User: The target is a cytotoxin from unclassified Chloroflexota.

Target sequence: MPVQFTERFVKQYERLPKAIQRKVDKALYLLERDFRHPGLRSHPIGGAEAVFEAYVDAKYRMTFERRGDALMMRNVDNHDESLQNP

Starting minibinder: MSLKEEAVRLLDELAALIRRKGYGPPVANLISIMADVLAEDDDVDDEFIVTILRTVSRLVKYNAGIFADDPEVREVVERIEELVERYNRENQ

Reply: All structures and binding outcomes here are computer predictions, not measurements.

User: The first trial is P26V. In the binder's second helix, P26 rests against target F5, V10 and Y13. Does the swap compromise predicted binding relative to the reference, the best design so far?

Reply: No, it's a predicted improvement, and P26V enters the reference. Valine keeps F5 and Y13 but lets go of V10. A compact, nonpolar side chain may suit these aromatic rings, though the contacts alone don't explain the gain.

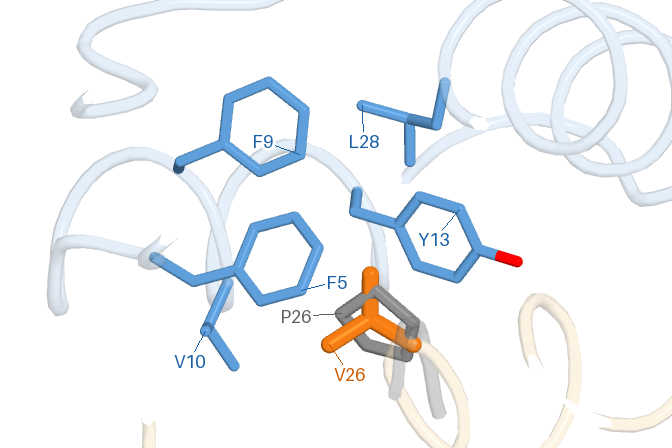
P26V near target F5, V10 and Y13, with the old side chain gray, the new one orange and target residues blue. Throughout, dashed lines are the polar contacts of just the one model drawn; a bond that most other predictions lack is treated as absent in the text.

User: Binder L30, in helix 2, lies against target L28 and Y29. Binder Y62, in helix 3, meets target P2, D69 and A70 and makes a backbone hydrogen bond with Q4. Should L30A+Y62K go into affinity maturation?

Reply: No; it's predicted to undermine binding badly. A30 has no stable contact, and binder F48 loses target R33. K62 touches target Q4 and A70 and forms a salt bridge with D69. Stripping away leucine's hydrophobic packing is a plausible cause, but the swaps aren't separated.

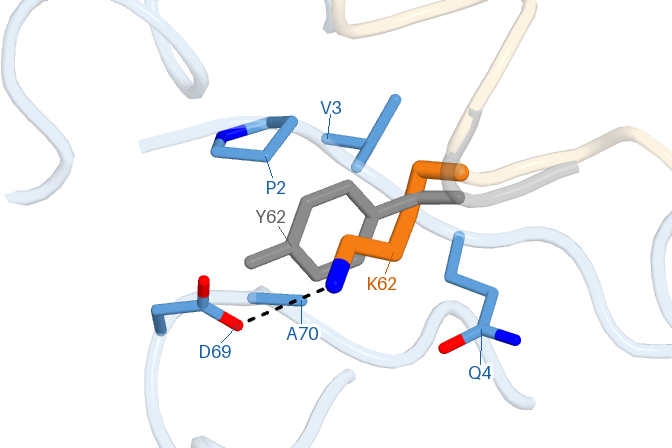
Y62K with target P2, Q4, D69 and A70.

User: Binder L59, in helix 3, sits against target V3. Could L59H give a tighter hold?

Reply: No, the predicted hold is much looser. Histidine trades V3 for target F5 and a hydrogen bond to E32. That bond probably can't make up for putting a polar ring where a flexible, nonpolar side chain fits.

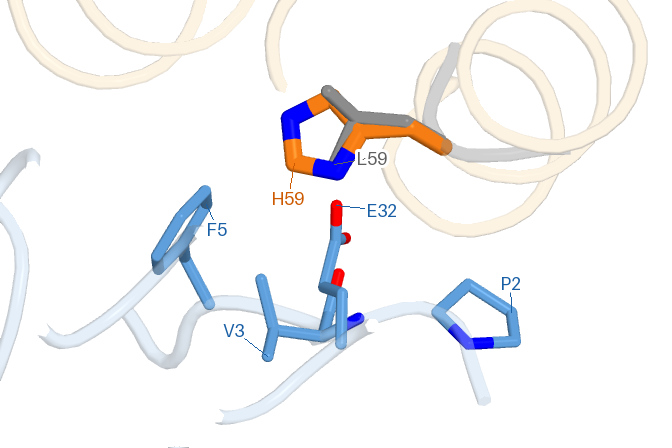
L59H with target V3, F5 and E32.

User: Binder I66 only grazes target V10. Does I66E hurt binding?

Reply: Yes, it's predicted to hurt a great deal. Glutamate finds no lasting partner, although binder N63 picks up target F5. So small a contact change doesn't explain the drop; perhaps a charge is unwelcome beside this hydrophobic patch.

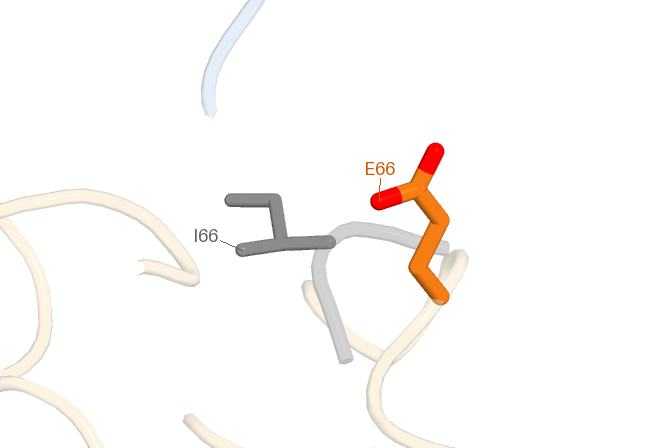
I66E, with the old binder overlaid on the new pose and no target residue near enough to draw.

User: Binder V27 leans on target F5, while binder I52, in helix 3, brushes target Y29. How's binding affected by V27S+I52L?

Reply: Negatively, in the prediction. S27 hardly reaches F5, and L52 just skims target Y29 and R33. A small, polar serine likely covers the phenyl ring less well, though either swap could contribute.

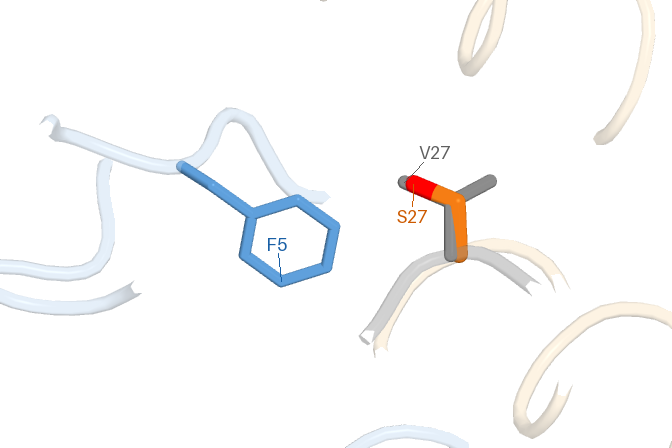
V27S beside target F5.

User: Binder L30 still contacts target L28 and Y29, and binder Y62 contacts target P2, Q4, D69 and A70. Does L30Q+Y62R compromise binding relative to the reference?

Reply: Yes, it's expected to. Q30 keeps L28 and hydrogen-bonds to the backbone of target D25, but loses Y29. R62 keeps P2 and A70 and forms a salt bridge with D69. The new polar links may not repay the lost packing, but the cost can't be assigned to one swap.

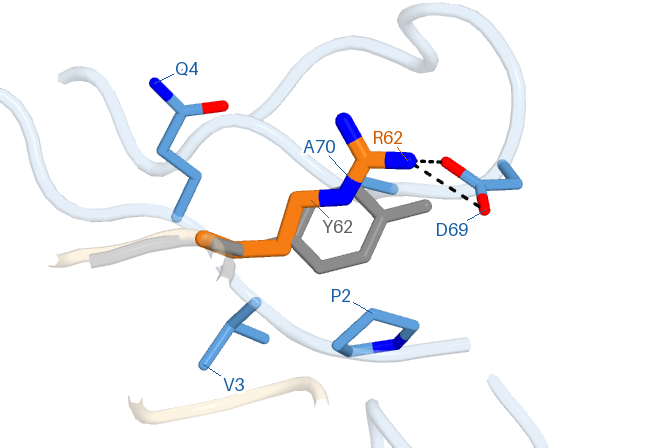
Y62R with target P2, D69 and A70.

User: Binder I33, in helix 2, touches target D25 and Y29. Binder T55, in helix 3, just reaches target E32. Should I33T+T55A go into affinity maturation?

Reply: Yes; it seems to boost predicted binding, and both swaps join P26V in the reference. T33 keeps only D25, and A55 still grazes E32. Threonine may be a better neighbor for the charged aspartate, and alanine favors helices, but neither swap can be credited alone.

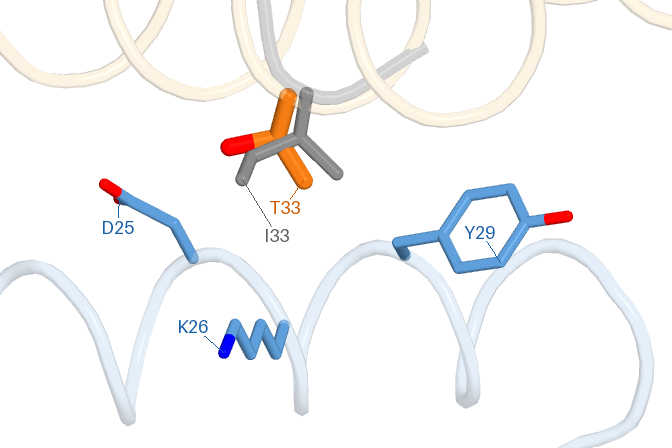
I33T with target D25, K26 and Y29.

User: Binder V26 nestles against target F5 and Y13. Could V26K give a tighter hold?

Reply: No, a far looser one is predicted, and the binder can no longer be placed reliably on the target. A long, charged lysine probably fits poorly in this aromatic pocket.

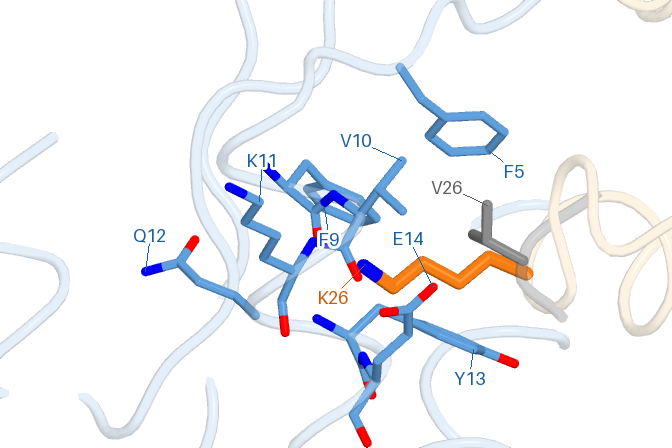
V26K overlaid on the earlier design's pose, near target F5, V10 and Y13.

User: Binder R58, in helix 3, touches target P2 and forms a salt bridge with D69. Does R58N hurt binding?

Reply: No, predicted binding is essentially unchanged, so the reference keeps R58. Asparagine retains P2, while the salt bridge goes, as does binder F48's contact with target R33. Both seem dispensable, perhaps because water competes well for exposed charges.

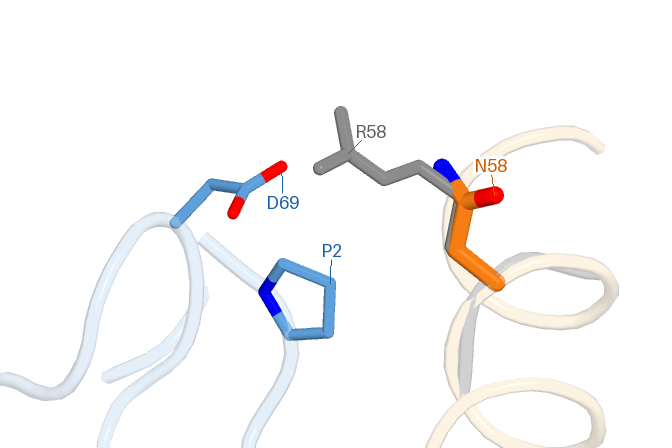
R58N with target P2 and D69.

User: Binder V26 covers target F5 and Y13, and binder L30 covers target L28 and Y29. How's binding affected by V26E+L30I?

Reply: Very negatively, by prediction. The complex is too uncertain to read contacts from. Glutamate may bring charge into a nonpolar pocket, and isoleucine branches closer to the backbone than leucine; either could be responsible.

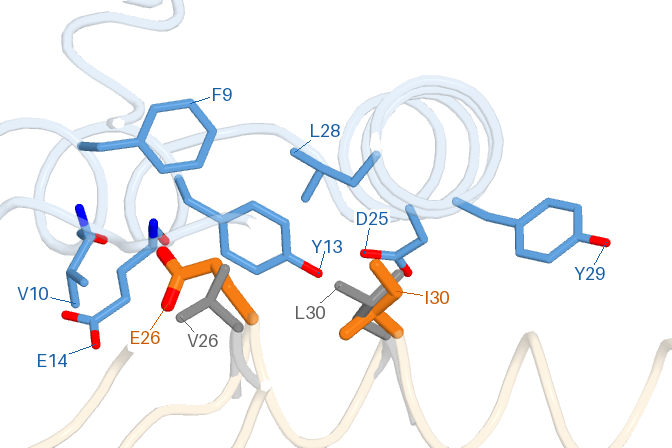
V26E+L30I overlaid on the earlier design's pose, near target Y13, L28 and Y29.

User: Target Y13 both touches binder V26 and hydrogen-bonds with binder N29. Does V26I+N29Y compromise binding relative to the reference?

Reply: Yes, severely in the prediction, with no dependable binding arrangement. Both side chains grow, which could crowd Y13, and the asparagine that supplied the hydrogen bond is gone. Whether isoleucine alone would fit remains open.

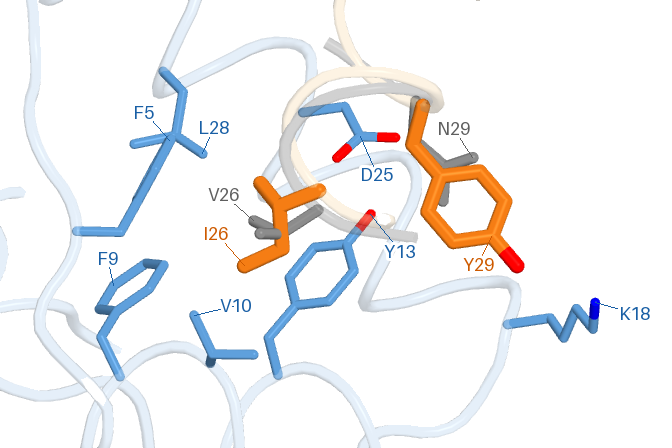
V26I+N29Y with target F5, Y13, D25 and L28.

User: Should L30V, on its own, go into affinity maturation? The binder's leucine spans target L28 and Y29.

Reply: No; it's predicted to undermine binding sharply. V30 touches target D25 and L28 but misses Y29.

The interface also shifts. Binder V26 gains target V10, and binder T33 gains K26 and a hydrogen bond to D25. Meanwhile, binder P25, V37 and F48 lose target Y13, Y29 and R33, respectively. Since valine is also nonpolar, leucine's reach and shape seem to matter, which fits the losses in every trial that replaces it.

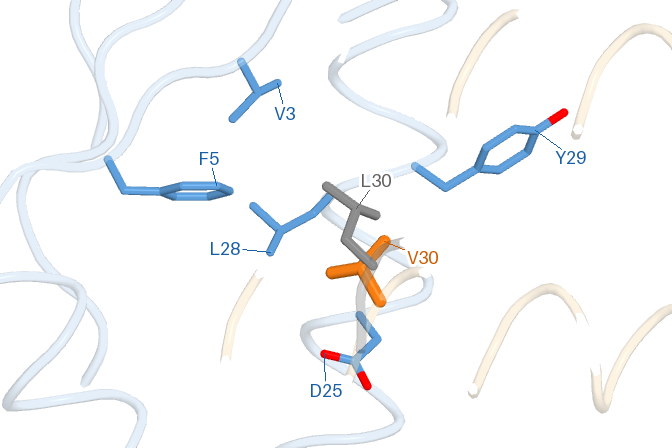
L30V with target D25, L28 and Y29.

User: In the current reference, binder L59 lightly touches target P2, V3, F5 and E32. Could L59Y give a tighter hold?

Reply: No, the modelled hold is much looser, even though tyrosine presses against V3 and F5. Taken with histidine, this suggests the space suits leucine better than a rigid ring with a polar group.

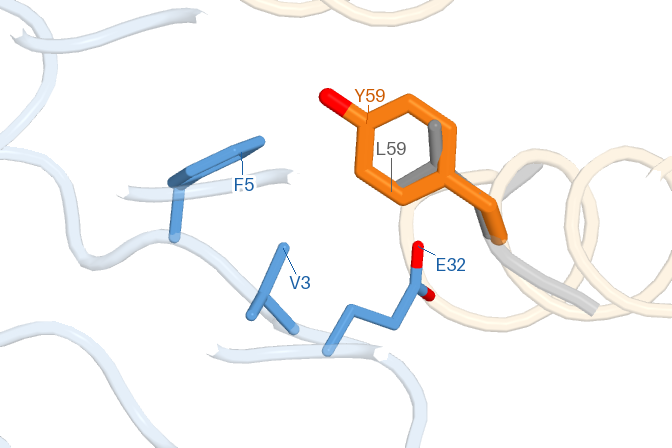
L59Y with target V3, F5 and E32.

User: Binder P25, in helix 2, lies against target Y13 and E14. Does P25V hurt binding?

Reply: No, computed binding is about the same, and P25 stays. Valine keeps Y13 and drops E14, so a small nonpolar contact with the ring may be enough here.

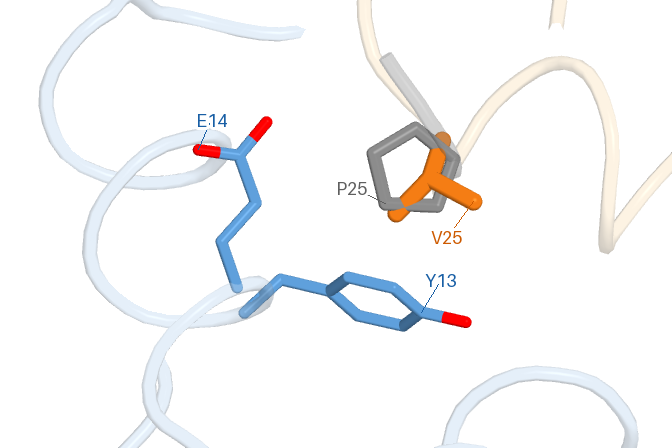
P25V with target Y13 and E14.

User: Binder I52 sits just within reach of target Y29 and R33. How's binding affected by I52T?

Reply: It isn't, really, according to the prediction, so I52 remains. Threonine hydrogen-bonds to R33, but a bond at the rim probably just replaces one with water.

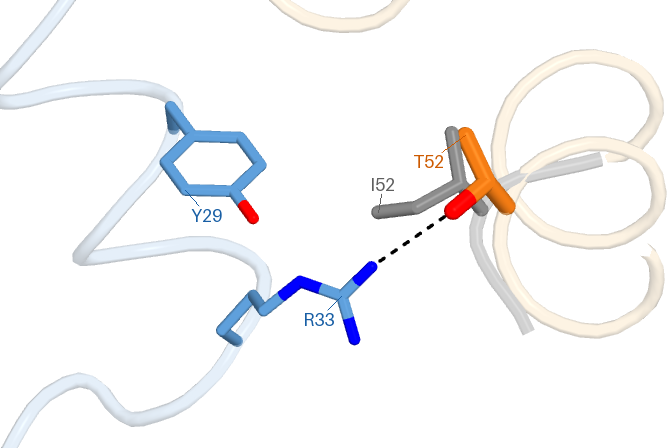
I52T with target Y29 and R33.

User: Binder R9, in helix 1, has no consistent contact with the target. Does R9E compromise binding relative to the reference?

Reply: No, it's predicted to match the reference, which stays as it is. Glutamate makes no stable contact either, so the charge reversal is presumably too remote to matter.

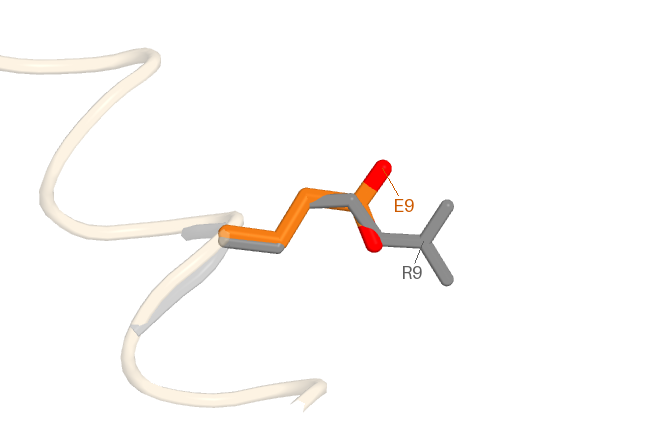
R9E, with no target residue near enough to draw.

User: Should V26Y go into affinity maturation? The binder's valine sits against the rings of target F5 and Y13.

Reply: No; it's predicted to weaken binding drastically, leaving no trustworthy model of the complex. Aromatic neighbors don't guarantee room for another ring. The pocket appears to need something small as well as nonpolar.

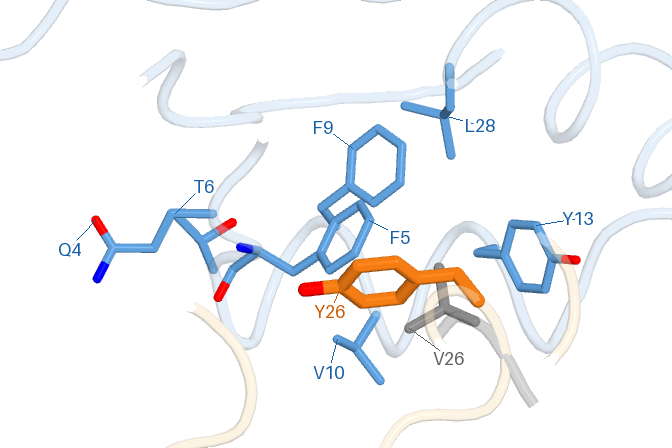
V26Y overlaid on the earlier design's pose, among target F5, F9, V10 and Y13.

User: Binder Y62 touches target P2, D69 and A70, with a hydrogen bond to D69 and a backbone one with Q4. Could Y62E give a tighter hold?

Reply: No, the predicted hold stays similar, and Y62 is retained. Glutamate keeps only P2, and binder R58 loses its salt bridge to D69. Tyrosine's contacts therefore look optional. That points toward position 30 in the earlier paired swaps, although lysine and arginine at 62 never appear alone.

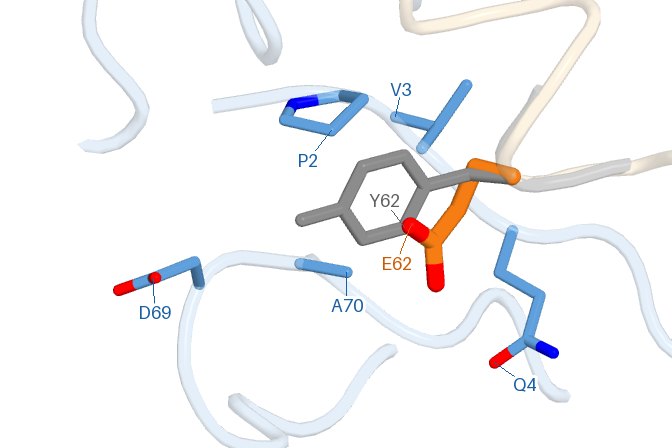
Y62E with target P2, Q4, D69 and A70.

User: Binder M34, in helix 2, rests on target Y29, and binder F48, in helix 3, on target R33. Does M34F+F48Q hurt binding?

Reply: No, predicted binding hardly changes, so neither swap is kept. F34 meets target Y29 and E32, binder T33 gains Y29, and Q48 has no stable contact. Both positions may be tolerant, or a gain at one may offset a loss at the other.

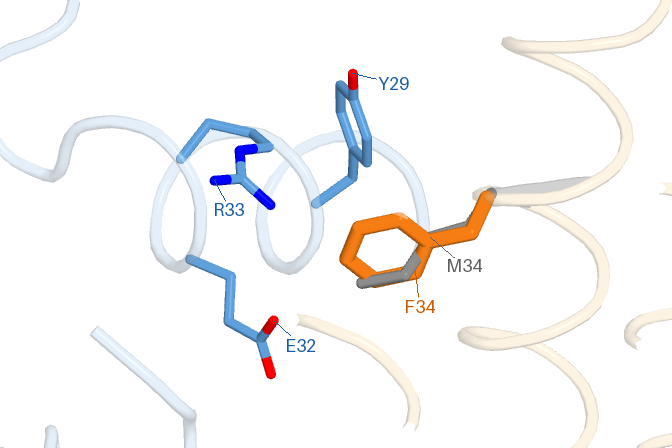
M34F with target Y29, E32 and R33.

User: Which design is best overall?

Reply: The one carrying P26V+I33T+T55A. It is predicted to bind far better than the starting design, with a confidently modelled interface.

Final sequence: MSLKEEAVRLLDELAALIRRKGYGPVVANLISTMADVLAEDDDVDDEFIVTILRAVSRLVKYNAGIFADDPEVREVVERIEELVERYNRENQ

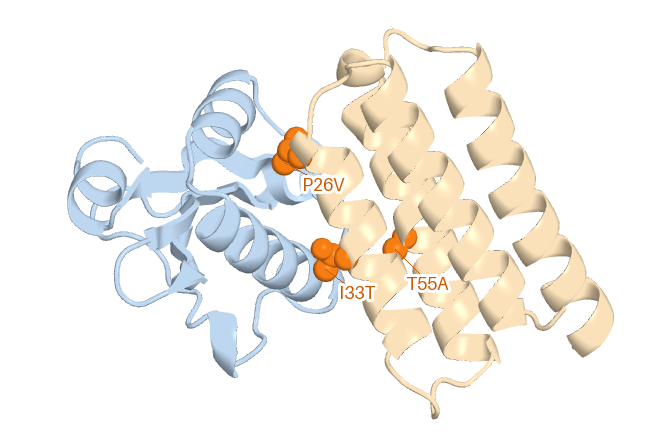
The final complex, with the target pale blue, the binder pale orange and side chains that differ from the start as orange spheres.

User: What does this target want from a binder?

Reply: The predictions favor closely fitted nonpolar side chains over target V3, F5, Y13, L28 and Y29. On the binder, that means a compact valine at 26, leucine at 30 to reach both target L28 and Y29, and leucine at 59 despite its light contacts. I66 is worth keeping too, for less obvious reasons.

Threonine at binder 33 and alanine at 55 are favored as a pair. Binder V27 against target F5 and binder N29 bonded to target Y13 are sensible to retain, though each changes only alongside another swap. Binder N63 hydrogen-bonds to the backbone of target V3 and F5, but its importance is untested.

Binder positions 9, 25, 52, 58 and 62 each tolerate a substitution, and new polar links to target R33 or D69 bring no evident predicted gain. The predictions argue against charge or bulk at binder 26, a shorter side chain at 30, polar rings at 59 and glutamate at 66.